# Shaping a minibinder against a bacterial CoA-binding domain-containing protein

Our target was a bacterial CoA-binding domain-containing protein, possibly a single domain of it. The site spanned helices and loops, mixing hydrophobic side chains with charged ones, notably arginines.

Target sequence: MPATPQGQFIDDIAGLRRVLQQTRSIAVVGLSANWNRPSYFAAKYMQTRGYRIIPVNPAYEEVLGEKCYPSLRAIPEPVDMVDVFRRPEEVPAIVDDAIAIGARTLWLQLGVIHPEAAAKAQAGGLDVVMDRCVKIEFARLFGGLNWVGVNTGVISAKRAGRSLPRPGA

Starting minibinder, 79 residues: MKLTKEKIKEIIESYGLSETLERMLFNVLERLDVEDFVNQVRSVVGIHVEINGDEPSAEEDEKKGLKLYKELKELYENQ

Modelled complex:
């Protein structure tokens, strides 16, 4: 195995489950403080599921009750996933930063597409998800689980659409 | 159920959305079942507005996208 193995482009259910199961902290680049913005809703959703959310946006000092950093490089703790809510043309610089801080996964949000930057992230050792919403994928794969449930493999039967005995409240 | 992915795609195409928003909706439609997709349409529209909001089409896309969401919800719930 190379000392710096290339990261994987993740586009299958098994890969998405592994990424979400191995992630504890998510740095959200471009996270809005406006409660009516989807970046806020998606980050809040993941926070309520037990993920450590690290807001990154030079416009704010605090979002979702967490200190907001002006850049990825300013974050004083390890980062597992970099979730990007920025225009595609901003992605290459974000990739450079994500590699520099040793992130494990680059997650390019739904509508954020940059194949060359994704390939650079992979060459830097990051797994890459592209053009997907982390909230949407978590909800369809794990339903009502939190981070603990994600790692035990228990999935709510309610999401399957089958008639099953009702679980306790 | 009458509401299929093929029918949803036809309905989406009828709204005259920007190419960007339409592609985002089709991307998500491909990956989710019908119920989950219908429940996420508003989120997809919102993400488009947040990321691409200064494109000339964004304001009209938001209006049409919210109407699309309401139509798909009603169709799904009334079958």
């Amino acid at each position: 195995m190379p000392a710096t193995p290339q990261g994987q482009f993740i586009d299958d259910i098994a890969g998405l489950r592994r990424v979400l199961q191995q992630t504890r902290s998510i740095a959200v680049v471009g996270l809005s403080a406006n409660w009516n913005r989807p970046s806020y809703f998606a980050a809040k959703y993941m926070q309520t599921r037990g993920y450590r959310i690290i807001p990154v946006n030079p416009a704010y000092e605090e979002v979702l009750g967490e200190k907001c950093y002006p850049s990825l490089r300013a974050i004083p703790e390890p980062v597992d996933m970099v979730d990007v809510f920025r225009r595609p043309e901003e992605v290459p610089a974000i990739v450079d930063d994500a590699i520099a801080i040793g992130a494990r996964t680059l997650w390019l949000q739904l509508g954020v597409i940059h194949p060359e930057a994704a390939a650079k992230a992979q060459a830097g050792g990051l797994d890459v998800v592209m053009d997907r919403c982390v909230k949407i994928e978590f909800a369809r794969l794990f339903g009502g689980l939190n981070w603990v449930g994600v790692n035990t493999g228990v999935i709510s039967a309610k999401r399957a659409g089958r008639s099953l005995p009702r679980p306790g409240a | 159920m009458k509401l299929t992915k093929e029918k949803i795609k036809e309905i989406i195409e009828s709204y005259g959305l920007s190419e960007t928003l339409e592609r985002m909706l089709f991307n998500v439609l491909e990956r989710l079942d019908v119920e989950d997709f219908v429940n996420q349409v508003r989120s997809v529209v919102g993400i488009h507005v947040e990321i691409n909001g200064d494109e000339p089409s964004a304001e009209e896309d938001e209006k049409k996208g919210l109407k699309l969401y309401k139509e798909l919800k009603e169709l799904y719930e009334n079958q």

Every structure here was computed, and each effect on binding was judged from a predicted interface rather than measured.

At the start, the binder's helix 2 laid Met24 and Val28 against target Leu110, while its Asn27 hydrogen-bonded to target Asp131. Helix 3 ran past target Lys135 and Pro38. Each round mutated the best design so far, which we will call the template.

## Round 1: I47L

With I47L, predicted binding was essentially unchanged. On binder helix 3, isoleucine had rested against target Pro38, Leu110 and Cys133. Leucine traded Cys133 for target Phe85, apparently an even exchange of hydrophobic contacts, and the starting design remained the template.

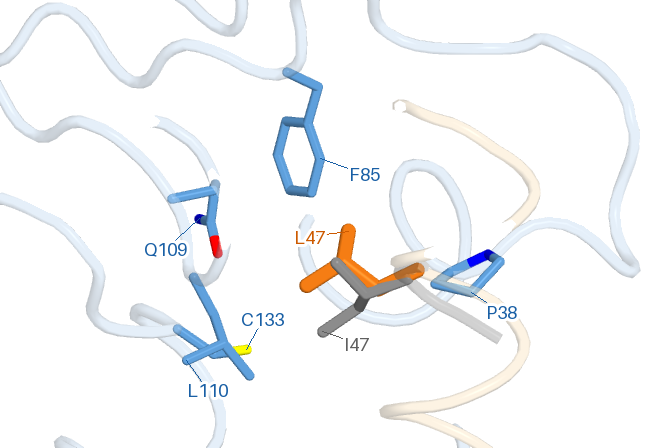
I47L, with the old side chain in gray, the new in orange, and target residues including Pro38, Phe85 and Leu110 in blue. In every panel, a dashed line is a polar contact in that particular model; a bond that most other predictions lack is treated as absent in the text.

## Round 2: L32R/V44F/E50Q

L32R/V44F/E50Q sharply reduced predicted binding. In the template, loop residue Leu32 had contacted target Ile136 and Arg140. On helix 3, Val44 had met target Leu110, and Glu50 had hydrogen-bonded to the backbone and side chain of target Ser39. The variant could not be placed reliably, and no single mutation could be blamed.

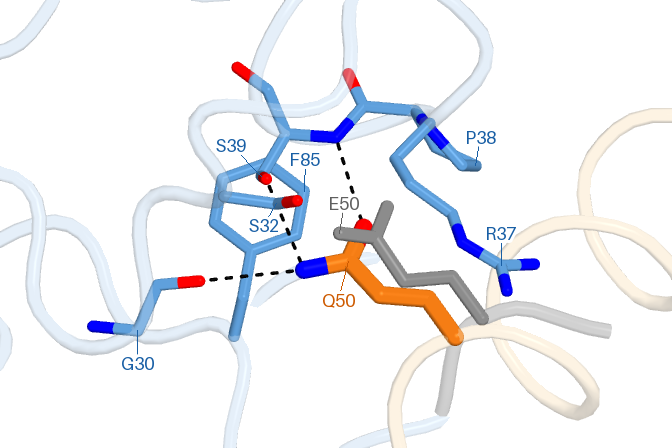
E50Q beside target Arg37, Pro38 and Ser39.

## Round 3: N27F/R31V/E50T

Next came N27F/R31V/E50T, and predicted binding was greatly reduced. The mutations removed the binder side chains that had hydrogen-bonded to target Asp131, from helix 2, and Ser39, from helix 3. No dependable binding mode emerged, perhaps because both helices lost polar anchors together.

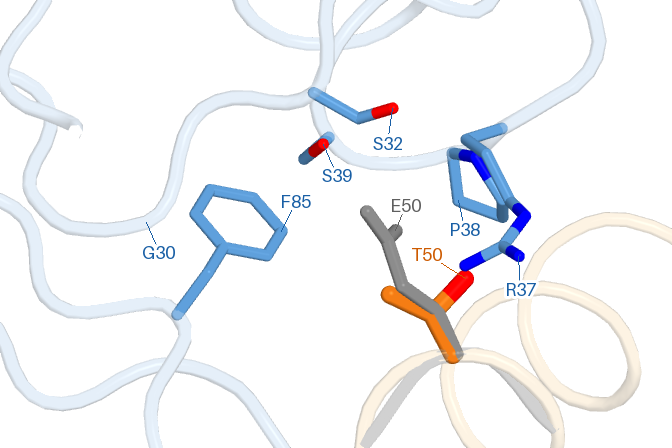
E50T, with the variant overlaid on the template's pose, near target Arg37, Pro38 and Ser39.

## Round 4: V38I/I47L/Y69F

V38I/I47L/Y69F improved predicted binding, and all three mutations entered the template. Binder Leu47 again met target Pro38, Phe85 and Leu110. Binder positions 38, on helix 3, and 69, on helix 4, made no persistent target contact before or after.

Elsewhere, binder Asn27 settled against target Leu110, and Val28 against target Ile136, but both had also done so in round 1. Binder Asp36 additionally reached target Leu145. Since I47L alone had been neutral, the other mutations may have adjusted the binder's own packing, though neither was tested separately.

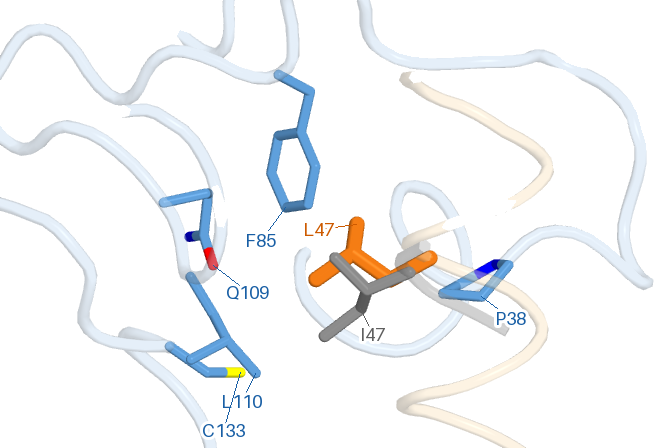
I47L among target Pro38, Phe85, Leu110 and Cys133.

## Round 5: E35V/G46I/I51M

Under E35V/G46I/I51M, predicted binding was much reduced. Along binder helix 3, Glu35 had lacked a steady partner, Gly46 had grazed target Pro38, and Ile51 had leaned on target Phe85 and Arg87. Replacing glycine with a branched side chain might have crowded Pro38, but without a trustworthy pose that remained a guess.

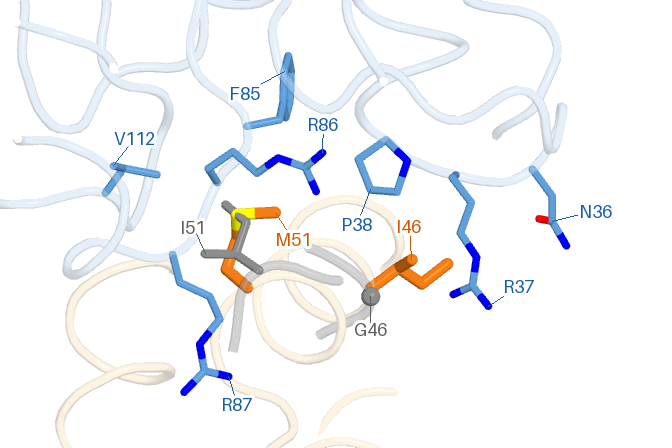
I51M and G46I near target Pro38, Phe85 and Arg87.

## Round 6: E50S

E50S alone severely reduced predicted binding, leaving the binder's placement uncertain. Consider what its glutamate had done: it lay along target Arg37, Pro38 and Ser39 while hydrogen-bonding to the serine. A carboxylate suits a backbone amide and a hydroxyl, especially near an arginine. The replacement probably lacked both the reach and the charge.

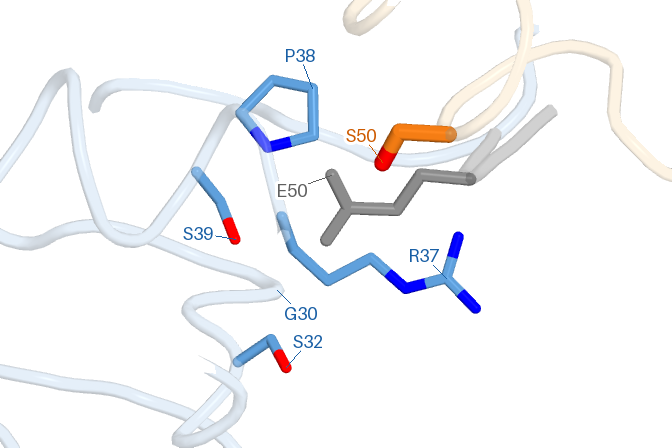
E50S with target Ser32, Arg37, Pro38 and Ser39.

## Round 7: I51V

After I51V, predicted binding was reduced. Binder Ile51 had pressed against target Phe85 and Arg87, whereas valine, one carbon smaller, only skimmed that surface. New contacts formed elsewhere with target Ile155, but apparently could not make up for the looser fit.

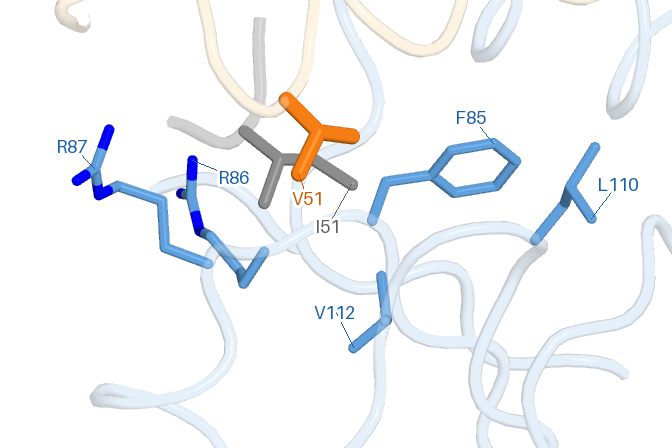
I51V facing target Phe85, Arg86, Arg87 and Val112.

## Round 8: R23E

R23E, a charge reversal on helix 2, strongly reduced predicted binding. The arginine had only brushed target Ile113 and the glutamate found no stable partner, so direct contacts explained little. However, binder Asn27 lost its contact with target Leu110 and its hydrogen bond to the target Asp131 backbone, which binder Arg31 picked up. A negative charge near Asp131 may have unsettled this region.

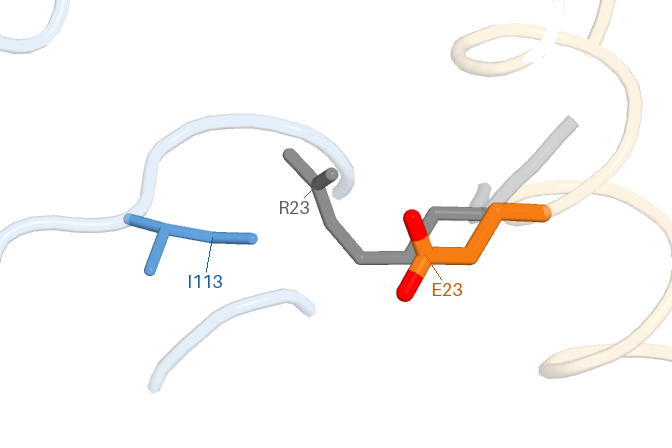
R23E and target Ile113.

## Round 9: S43F

With S43F, predicted binding improved, and the mutation was carried forward. On binder helix 3, serine had scarcely reached target Pro38 and Lys135. Phenylalanine nestled among target Pro38, Phe41, Ala42, Cys133, Lys135 and Ile136. The likely gain came from filling a largely hydrophobic pocket with a broad, nonpolar ring.

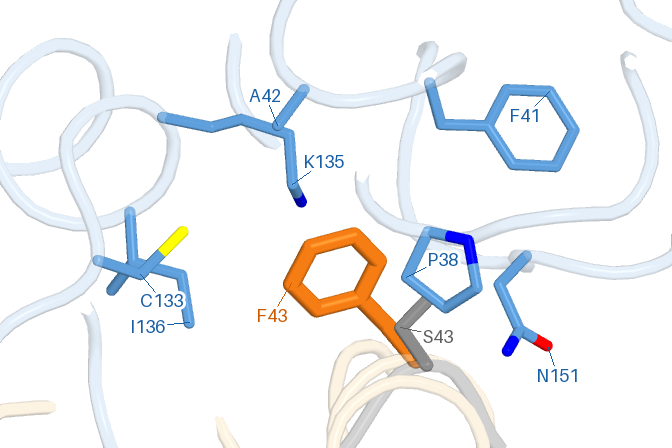
S43F amid target Pro38, Phe41, Ala42, Cys133, Lys135 and Ile136.

## Round 10: E50I

E50I reduced predicted binding by a wide margin. Isoleucine still touched target Pro38, but gave up target Arg37 and the hydrogen bonds to Ser39. A new contact between binder Ile51 and target Gly111 evidently did not compensate.

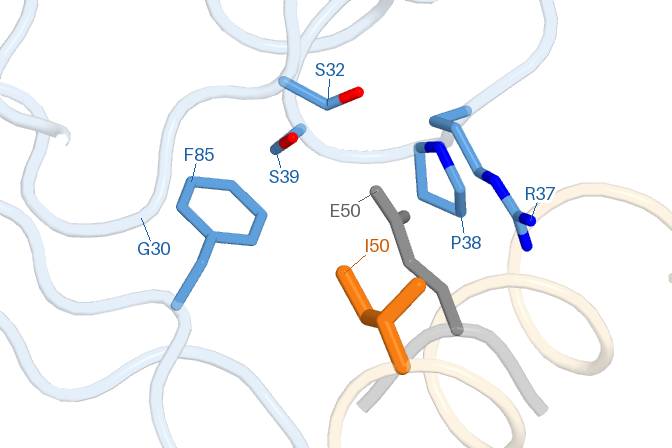
E50I next to target Arg37, Pro38 and Ser39.

## Round 11: F43L/E50P/N52L

For F43L/E50P/N52L, predicted binding was heavily reduced. Binder Leu43 retained only target Pro38 and Ile136, Pro50 lost the bonds to target Ser39, and position 52 stayed at the fringe of target Arg87. The binder also shifted, loosening helix 2's contacts with target Asp131 and Arg140. Proline may have distorted helix 3, but we could not separate the three effects.

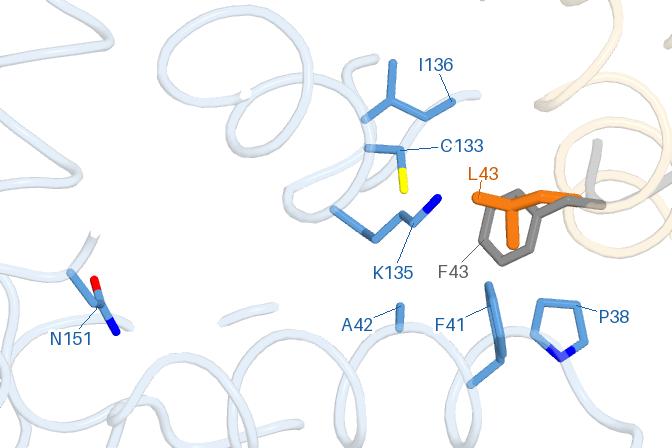
F43L with target Pro38, Phe41 and Ile136.

## Round 12: D36L

D36L left predicted binding reduced. On binder helix 3, aspartate had made glancing contact with target Leu145 and Asn146, and leucine made none that lasted. Such faint contacts did not explain the result, though an exposed hydrophobic group may have been unfavorable.

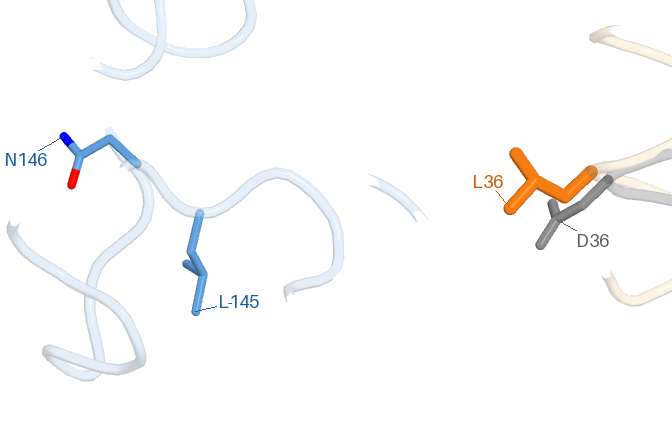
D36L near target Leu145 and Asn146.

## Round 13: R31N/R42W/F43Q

The combination R31N/R42W/F43Q greatly reduced predicted binding. Binder Arg31 had lain against target Arg132 and Arg140 despite their like charges, and asparagine hardly reached them. Binder position 42 stayed marginal, near target Gly153. Gln43 hydrogen-bonded to target Lys135 and met target Val150, but lost most of the ring's contacts. Poorer packing at either 31 or 43 could have contributed.

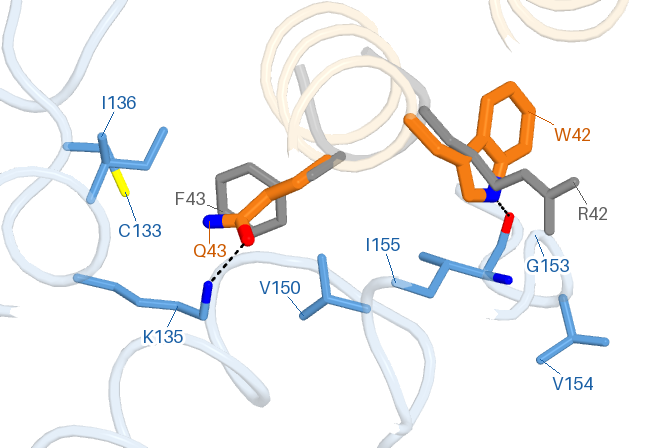
F43Q and R42W beside target Lys135, Val150 and Gly153.

## Round 14: E50L

With E50L, predicted binding was steeply reduced. Leucine sat against target Pro38 and Phe85, but its side chain could not hydrogen-bond to target Ser39. As with isoleucine, nonpolar contact seemed a poor substitute for the carboxylate.

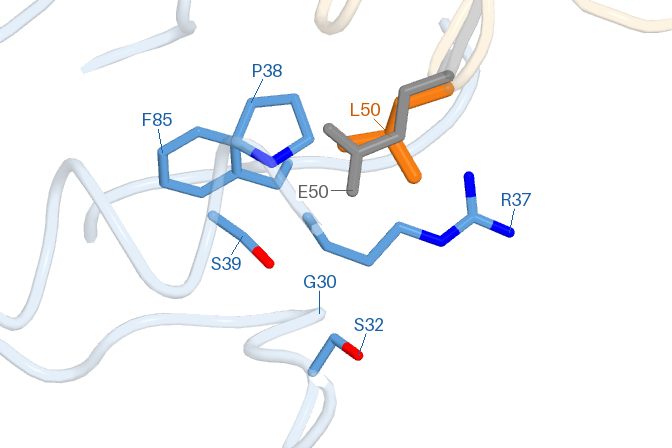
E50L alongside target Pro38, Ser39 and Phe85.

## Round 15: V49L

V49L left predicted binding about the same, and the template was kept. Neither side chain at this helix 3 position engaged the target consistently, which probably explained the tolerance.

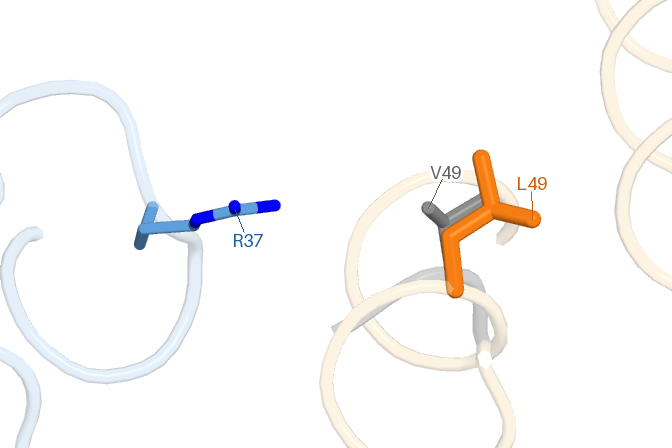
V49L and target Arg37.

## The resulting design: V38I/S43F/I47L/Y69F

The best design was the template from round 9. Its predicted binding was greatly improved over the start, and its interface was modelled with confidence.

Final sequence: MKLTKEKIKEIIESYGLSETLERMLFNVLERLDVEDFINQVRFVVGLHVEINGDEPSAEEDEKKGLKLFKELKELYENQ

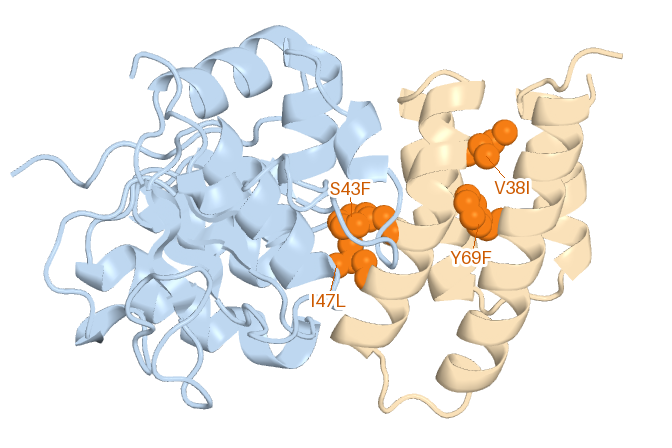
The whole final complex, with the target in pale blue, the binder in pale orange, and side chains that differ from the start as orange spheres.

## What this target wanted from a binder

The predictions favored a hydrophobic center with polar anchors around it. Binder Met24, Val28, Val44 and Leu47 gathered around target Leu110, while binder Leu32 covered target Ile136. Phenylalanine at binder position 43, in the pocket by target Phe41, was the only single mutation to improve predicted binding. At position 51, isoleucine was preferred to valine.

The clearest anchor was binder Glu50, bonded to target Ser39. Serine, isoleucine and leucine there each sharply reduced predicted binding, as did every combination that replaced it. In the final model, binder Asn27 hydrogen-bonded to target Asp131, binder Arg23 formed a salt bridge with that same aspartate, and binder Gln40 hydrogen-bonded to target Lys135.

On the binder, then, the predictions argued against replacing Glu50, making position 23 acidic, shortening Ile51 or exchanging Asp36 for leucine. They favored filling the pocket at position 43 while keeping the polar anchors intact.